# Chorismate mutase domain-containing protein from Haloarculaceae: reading a minibinder interface residue by residue

The target is a chorismate mutase domain-containing protein from Haloarculaceae.

Target sequence: MERNHTKGVDVPPQTDDPTETDLEQVRASIADIDRQITELLETRTKLAKRAGELKLQSDDHDFVDEAQSDRVVERAREYAVDRDVDENVVSAAFRLFVHMGMTAEWRDRTARETTGDAPDRL

Starting minibinder, 64 residues: SRREIRFLRALLRNLRAIKRDQEGLVEKFGPDSHIGIAAKEIIAEVNDEIESTKRMLAAEEARQ

The predicted pose of the binder on its target:
Amino acid sequence: MERNHTKGVDVPPQTDDPTETDLEQVRASIADIDRQITELLETRTKLAKRAGELKLQSDDHDFVDEAQSDRVVERAREYAVDRDVDENVVSAAFRLFVHMGMTAEWRDRTARETTGDAPDRL
Amino acid sequence: SRREIRFLRALLRNLRAIKRDQEGLVEKFGPDSHIGIAAKEIIAEVNDEIESTKRMLAAEEARQ
């Protein structure tokens, strides 16, 4: 039976601060979300590089990249409007994700220039 | 090389948009808020990237 002991030591499992334990659990959940976001960013970056490869094959002269970047950011802002998140912060974050993808695409492109695809065919 | 010039110009345009977004966050949340402090750090990094990108663009234009 459980009603027979001193309080201080046998207090129900409250050796930890309940508020501190709840906070630790929330932080763990956020960390897991951050891991998932990072995995998605890697995937997004790989797709941005593949899109860059396809554009090189098509010899496309449009300024589609600038318009596409604006569309990505605008879509992100629109999704934020219907959710409990700040649309300006979300929009700013996606501009950084676009930059991440563009930087990776540029690095991949410049690495390929050493293979003789130089632009002196004029 | 024309494709590279256009890409670098797009990259530079996007960097300037990032900076403008962060400046907006500083204004909205305040320079001493957690968001404002992080935004100012990003602005500093973006300024460096803008200068680097401008140098790459100038080098690429000189190859024309």

The structures here are computed, and so is every outcome: each rests on a score that a structure prediction model gives the interface, and no experiment has confirmed any of them.

## Along helix 1, from W106 towards V89

What does a ring do at position 8? The first candidate carries L8->Y. In the baseline, the binder's L8 sits in helix 1 and rests against the target's W106. With tyrosine there, the design is less likely to bind, by the model, so the baseline stays. The model finds no trustworthy placement for Y8, so its contacts cannot be read. Perhaps the larger, partly polar side chain fits poorly where leucine sat.

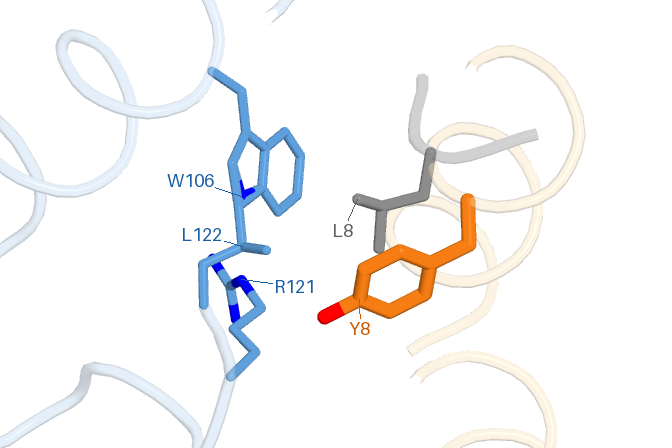
Close-up of L8->Y, with the old side chain in gray, the new one in orange and the target's W106, R121 and L122 in blue. Dashes in these pictures mark polar contacts in a single prediction; the description keeps to bonds found in a majority of the models.

Can a small residue facing an arginine usefully grow? This candidate pairs A17->L, in helix 1, with I37->T, in helix 2. A17 lies against the target's R95, while I37 has no steady contact with the target. By the model, the pair is more likely to bind, and it becomes the baseline. L17 still lies against R95, and T37 still touches nothing steadily. The longer leucine may cover more of R95, but the two changes came together, so neither can claim the gain.

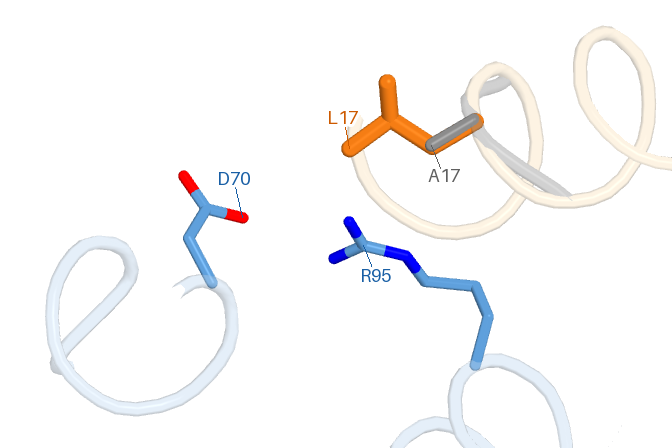
Close-up of A17->L, with the target's D70 and R95.

What if one side chain grows while another shrinks? R6->W and L25->A are both in helix 1. R6 only grazes the target's D62 and V64; L25 nestles against N88 and V89. The model rates this candidate much less likely to bind, and the baseline is kept. Neither new residue is placed with confidence. Alanine offers V89 less nonpolar surface, which may be part of the loss, though the tryptophan's share is unknown.

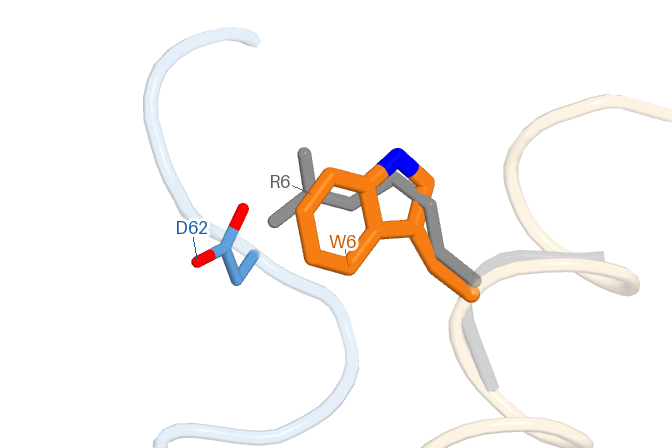
Close-up of R6->W, with the target's D62.

## The W106 end of helix 1

Position 4 looks awkward: the binder's E4 leans on the target's W106 and R109, but its negative charge also sits near that of E113. Would a nonpolar side chain be an improvement? The change is E4->L, alone. It leaves the design less likely to bind, by the model, and the baseline stands. L4 keeps W106 but not R109, and the binder's F7 loses its contacts with M102 and E105. Leucine removes the clash of like charges, yet it has nothing polar to offer the charged residues nearby, a plausible reason for the drop.

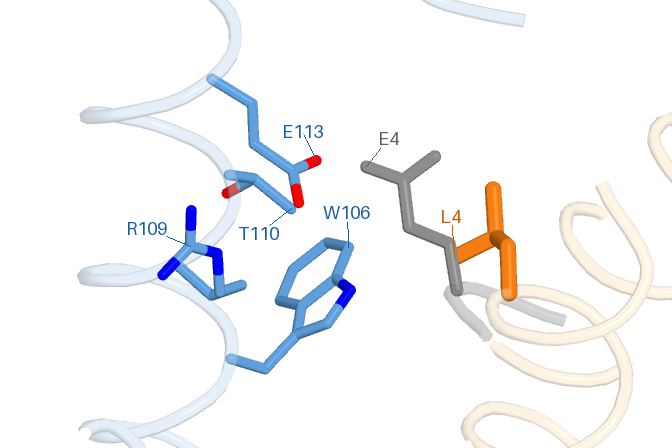
Close-up of E4->L, with the target's W106, R109, T110 and E113.

How much charge can the middle of helix 1 take? The next candidate combines A10->L with L11->E. A10 touches the target's V64 and E66, and L11 sits against H99 and M102. Together the changes make binding much less likely, by the model; the baseline does not move. No dependable pose emerges for either residue. An acid facing the nonpolar M102 is a likely problem, but the larger side chain at position 10 could matter too.

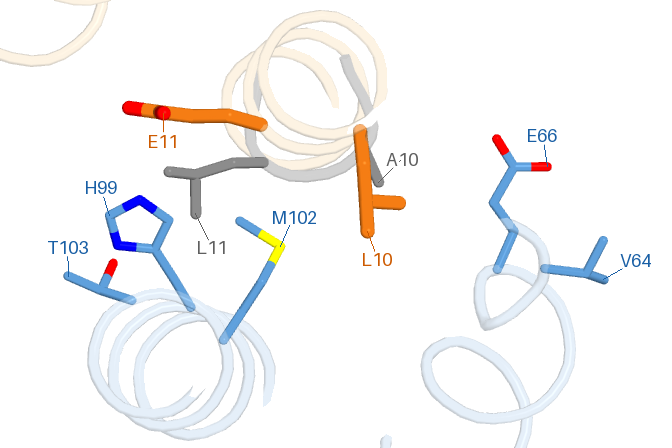
Close-up of A10->L and L11->E, with the target's V64, E66, H99, M102 and T103.

Now three changes at once, all in helix 1: E4->V, F7->H and R13->H. What is at stake? E4 has the contacts already described. F7 spreads over the target's F63, V64, M102, E105 and W106. R13 touches E66 and forms a salt bridge with D70, though R95, of like charge, is close. This candidate is much less likely to bind, according to the model, and is set aside. None of the three new side chains is confidently placed. Histidine is mostly uncharged near neutral pH, so it may replace R13 poorly opposite D70, but the trio cannot be untangled.

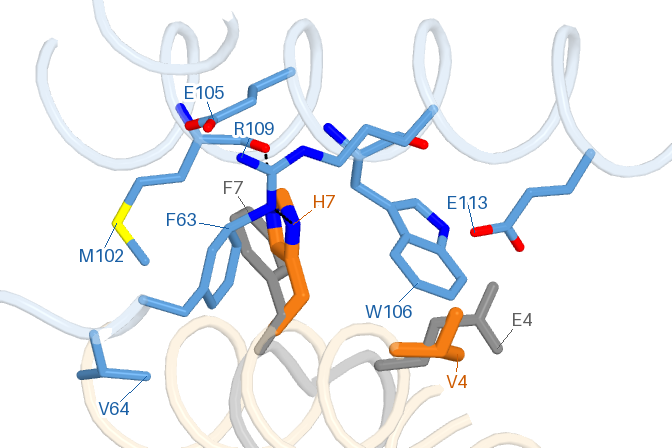
Close-up of F7->H and E4->V, with the target's F63, V64, M102, E105, W106, R109 and E113.

## N14 and L11, mid-helix

Does one extra carbon matter? N14->Q keeps the same amide group on a longer side chain. In the baseline, N14 hydrogen-bonds to the target's R95 and touches both R95 and M102. The longer version is less likely to bind, by the model, so asparagine remains. Q14 keeps only M102, and the binder's R13 trades its salt bridge with D70 for one with E66. The added length probably puts the amide out of position for R95.

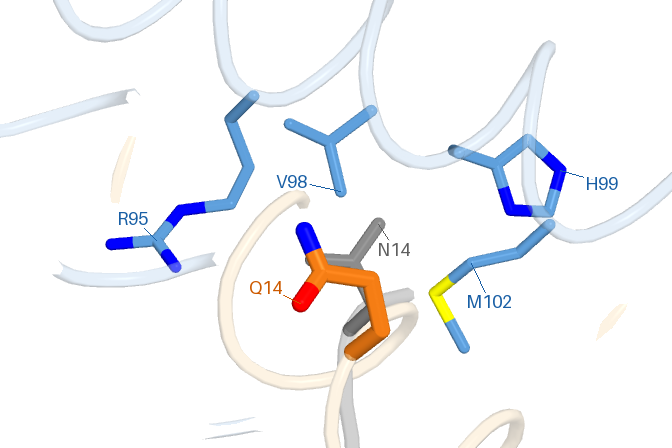
Close-up of N14->Q, with the target's R95, V98, H99 and M102.

Position 11 returns, this time with a nonpolar replacement: L11->M, on its own. L11 touches the target's H99 and M102. Does a longer, more flexible side chain help? The model says this candidate is more likely to bind, and it becomes the baseline. M11 stays on M102, gives up H99 and gains W106. Since nothing else changed, the credit belongs to this change; methionine's greater length may be what lets it reach the tryptophan.

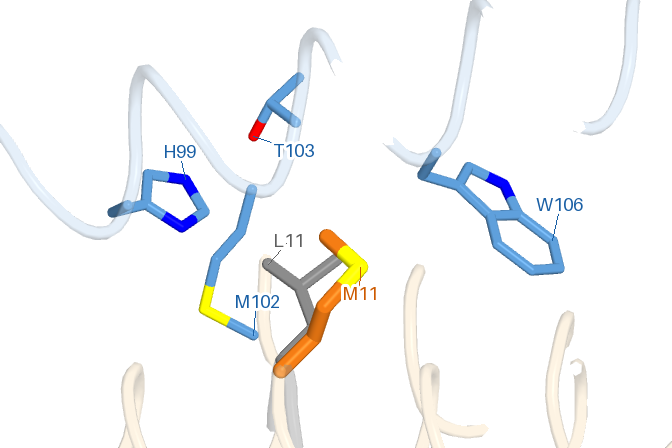
Close-up of L11->M, with the target's H99, M102, T103 and W106.

## F7 and the surface around W106

Can F7 do without its ring? One candidate makes F7->I and, further along helix 1, F29->E. F7 covers the target's M102, E105, W106 and R109, while F29 rests on V89. The result is much less likely to bind, in the model's view, and the baseline holds. Neither replacement has a reliable pose. Isoleucine is smaller than phenylalanine, and glutamate is a poor match for the nonpolar V89; either could be to blame.

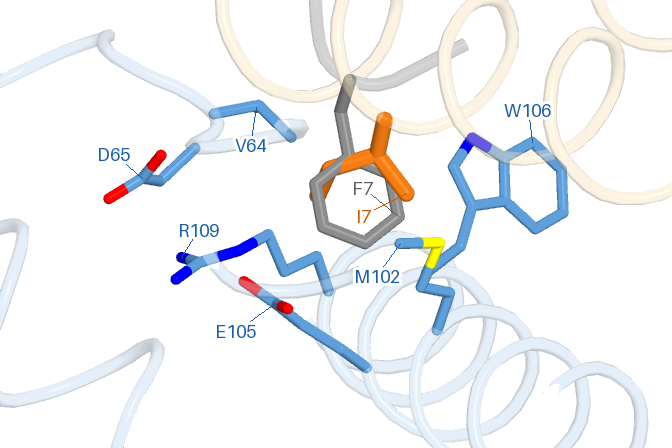
Close-up of F7->I, with the target's V64, D65, M102, E105, W106 and R109.

What about F7->L by itself? The contacts at stake are the same four: M102, E105, W106 and R109. Leucine here is less likely to bind, by the model, and phenylalanine keeps its place. L7 holds on to E105, W106 and R109 but loses M102. Elsewhere on the binder, A10 lets go of E66 and N14 no longer packs against R95. The smaller side chain probably fills less of the space beside M102.

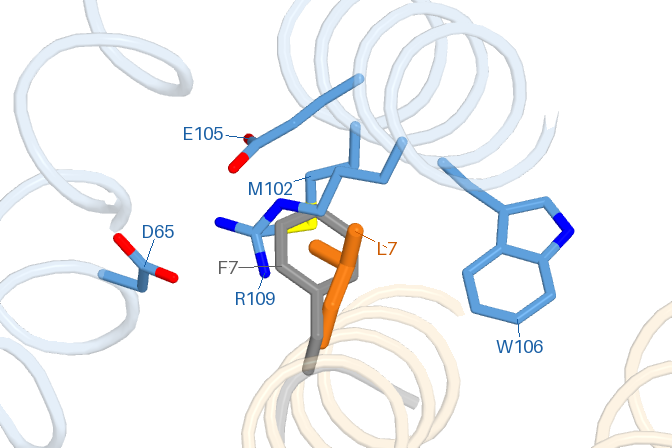
Close-up of F7->L, with the target's D65, M102, E105, W106 and R109.

Does that verdict on leucine survive a change of company? This candidate has F7->L again, with E4->N beside it and A44->P in helix 2. E4 still touches W106 with its like charge near E113, F7 has its four contacts, and A44 has no steady contact. The model now finds the design more likely to bind, and all three changes enter the baseline. N4 stays on W106 and hydrogen-bonds to both R109 and E113; L7 sits as it did before; P44 touches nothing steadily. The backbone of R3 also gains a hydrogen bond to R109. An uncharged polar side chain seems to suit this mixed-charge corner, but E4->N and A44->P were never tried apart.

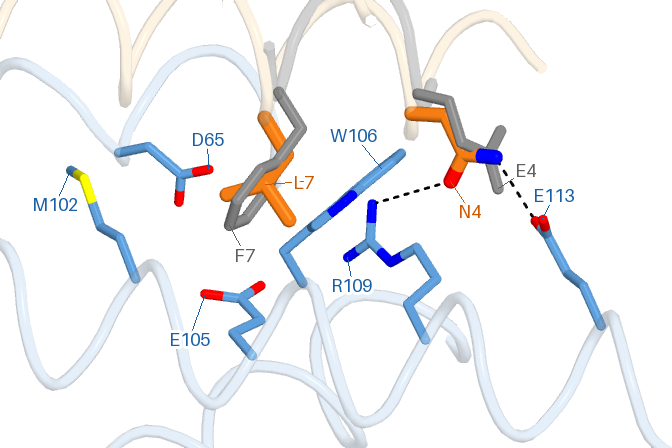
Close-up of F7->L and E4->N, with the target's D65, M102, E105, W106, R109 and E113.

## The stretch of helix 1 facing R95

Is a salt bridge worth more than a larger contact area? D21->M tests that, accompanied by E27->A. D21 touches the target's A92 and forms a salt bridge with R95; E27 has no steady contact. The candidate is less likely to bind, by the model, and the baseline remains. M21 touches S91, A92 and R95, and N14 gains a hydrogen bond to R95. More contact, then, but methionine has no charge to pair with R95, which may explain the loss.

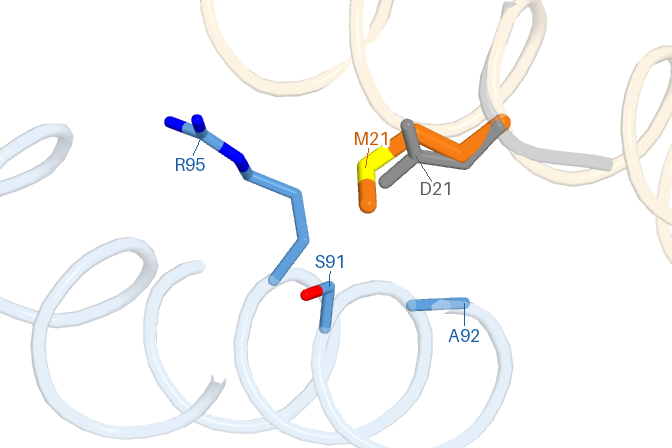
Close-up of D21->M, with the target's S91, A92 and R95.

Can three neighbors be retuned together? The changes are L8->I, R9->H and A10->M. L8 rests on W106, R9 just brushes E66, and A10 lightly touches D65, E66 and M102. By the model's estimate this design is less likely to bind, so the baseline stays. I8 still meets W106, H9 loses its faint contact, and M10 makes fuller contact with D65, E66 and M102. A long nonpolar side chain beside two acids may be a poor match, but the contacts do not settle which change hurts.

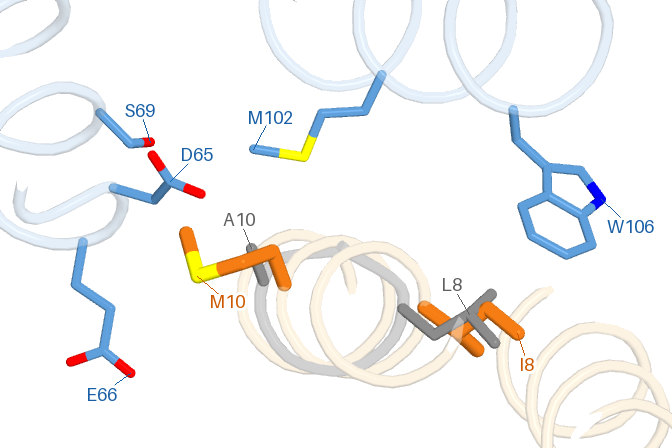
Close-up of A10->M and L8->I, with the target's D65, E66, S69, M102 and W106.

What happens where the binder touches nothing? E23->Q removes a charge from a helix 1 residue with no steady target contact. The model sees the design as about as likely to bind as before, and the baseline is left alone. Q23 has no steady contact either, so a small effect is what one would expect.

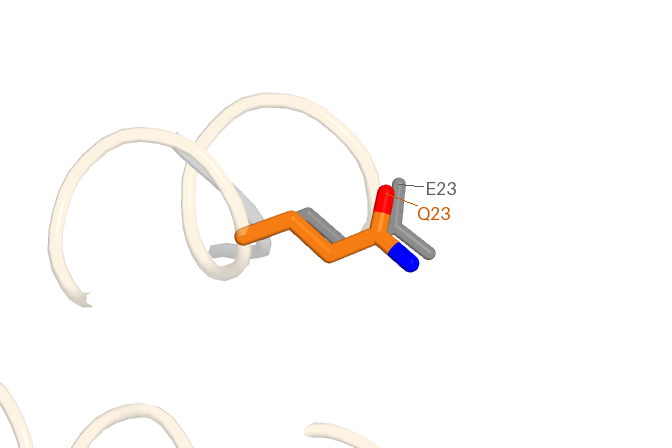
Close-up of E23->Q, with no target residue close enough to be drawn.

Was E27->A responsible for the earlier result at position 21? Here D21->M stands alone, again giving up the contact with A92 and the salt bridge with R95. The design is much less likely to bind, by the model, and aspartate stays. M21 touches S91, A92 and R95 as before, and N14 again bonds to R95. The missing charge remains the likeliest reason. Why the drop is larger without E27->A, the contacts do not show.

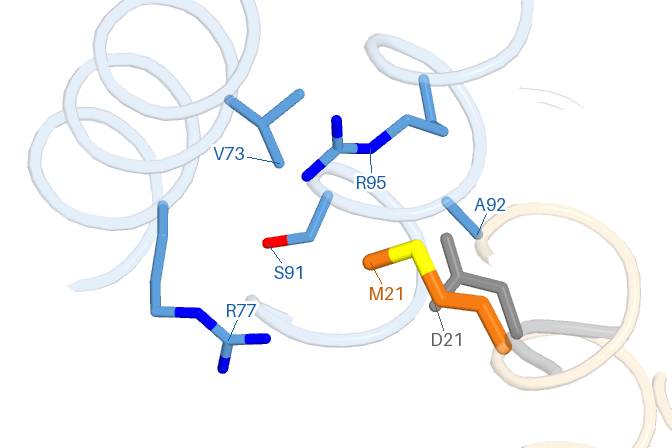
Close-up of D21->M, with the target's V73, R77, S91, A92 and R95.

Could changes in helix 2 rescue methionine at 21? This candidate adds E45->A and M56->D to D21->M. E45 has no steady contact, but M56 rests on the target's W106. Binding is again much less likely, by the model, and the baseline persists. M21 makes its usual three contacts, A45 makes none, and D56 hardly reaches W106. A short, charged side chain is a weak partner for a large aromatic one, though D21->M alone already costs as much.

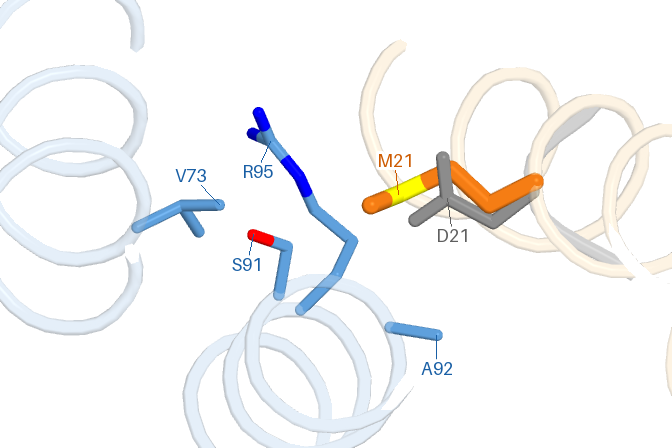
Close-up of D21->M, with the target's V73, S91, A92 and R95.

## H99 and its neighbors

Would an aromatic side chain suit the target's H99? L15->Y tries one, together with R6->S. L15 lies against H99; R6 barely meets F63. The pair is much less likely to bind, the model predicts, and is not kept. Y15 stays on H99 and adds a hydrogen bond to it, while S6 touches F63 as faintly as R6 did. But the binder's E49, in helix 2, loses its own hydrogen bond to H99. The bulkier ring may be crowding it out.

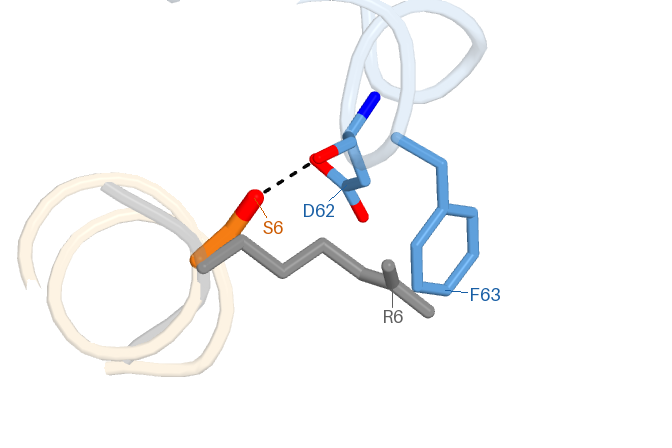
Close-up of R6->S, with the target's D62 and F63.

And a ring without the hydroxyl? L15->F comes with R3->Y. The side chain of R3 hydrogen-bonds to the backbone of the target's L56 and S58 and packs against L56, while its own backbone bonds to R109. The model judges the candidate much less likely to bind, so leucine and arginine both stay. F15 remains on H99, and E49 loses its hydrogen bond once more, which again fits crowding. Y3 touches L56 and R109 and bonds to E105, but the links to the backbone of L56 and S58 are gone, so either change may be at fault.

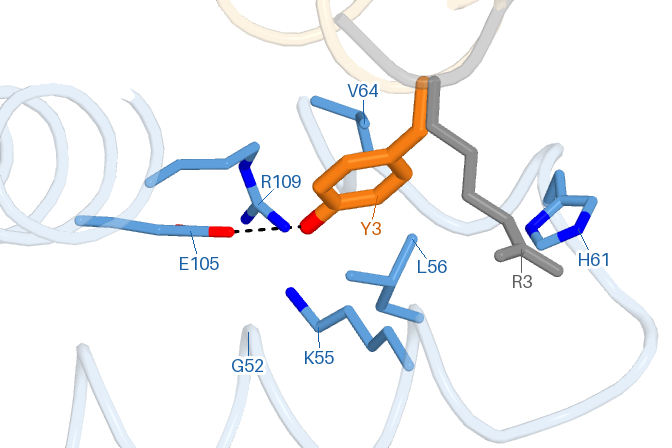
Close-up of R3->Y, with the target's G52, K55, L56, H61, V64, E105 and R109.

Does a shorter acid at position 49 change the picture? E49->D joins D21->M and M56->D. E49 hydrogen-bonds to H99, D21 holds R95, and M56 rests on W106. This design too is much less likely to bind, by the model, and the baseline is unchanged. D49 keeps the bond to H99 and packs against it, D56 swaps packing on W106 for a hydrogen bond, and M21 sits as before. The lost charge opposite R95 is again a sufficient suspect; E49->D cannot be judged from this mixture.

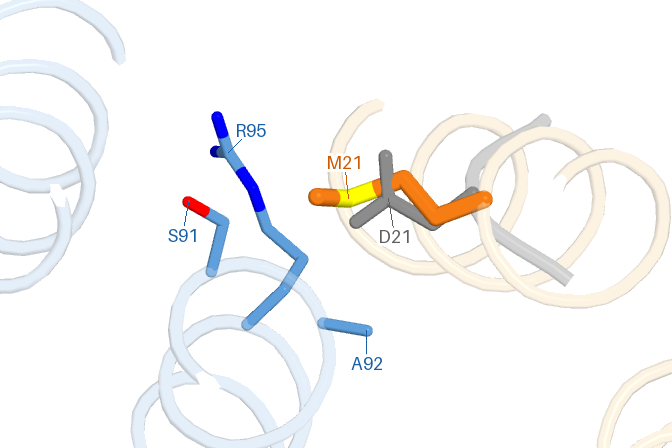
Close-up of D21->M, with the target's S91, A92 and R95.

## The assembled interface

The overall best is therefore the baseline carrying E4->N, F7->L, L11->M, A17->L, I37->T and A44->P. By the model, it is far more likely to bind than the starting design.

Final design: SRRNIRLLRAMLRNLRLIKRDQEGLVEKFGPDSHIGTAAKEIIPEVNDEIESTKRMLAAEEARQ

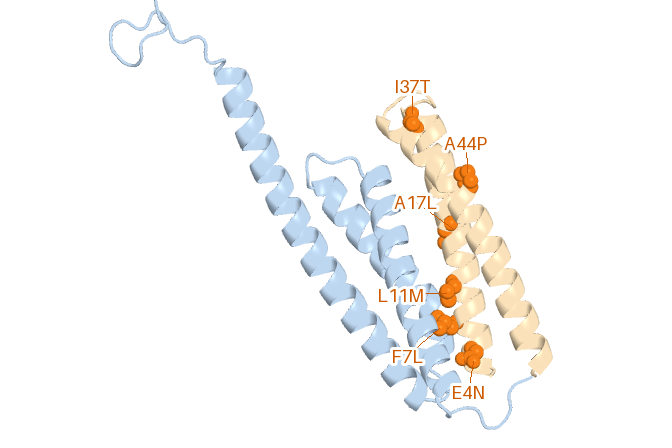
The whole final complex, with the target in pale blue, the binder in pale orange and the side chains that differ from the start as orange spheres.

## What this target wants from a binder

Helix 1 carries most of the interface. Around the target's W106 and M102, the predictions favor nonpolar side chains of the right shape: leucine at 8 and methionine at 11. Position 7 depends on its surroundings: leucine loses to phenylalanine alone, yet belongs to the best design alongside N4 and P44. At position 4, among R109 and E113, leucine does worse than glutamate, while asparagine appears only in a winning combination.

Further along, R95 is the residue to satisfy. Aspartate at 21 is the clearest case: methionine loses every time, including alone, despite touching more of the target. Asparagine at 14 beats the longer glutamine, and leucine at 17 came in with a gain it shares with I37->T. Leucine at 15 looks preferable to an aromatic ring beside H99, though both rings were tried with a second change.

Other positions are less certain. R3, R13, L25, F29 and M56 make sensible contacts, and every candidate that altered them did worse, but never through that change alone. The binder's K28 forms a salt bridge with D86 and was never varied. Nor was R20, whose positive charge lies near R95 and might merit a test.

What to avoid, as the predictions have it: giving up a matched charge for more contact area, adding bulk where a neighbor already holds H99, and placing acids against nonpolar or aromatic surface. Counting contacts is not enough; what matters is whether each side chain's charge, size and polarity suit the residue it meets.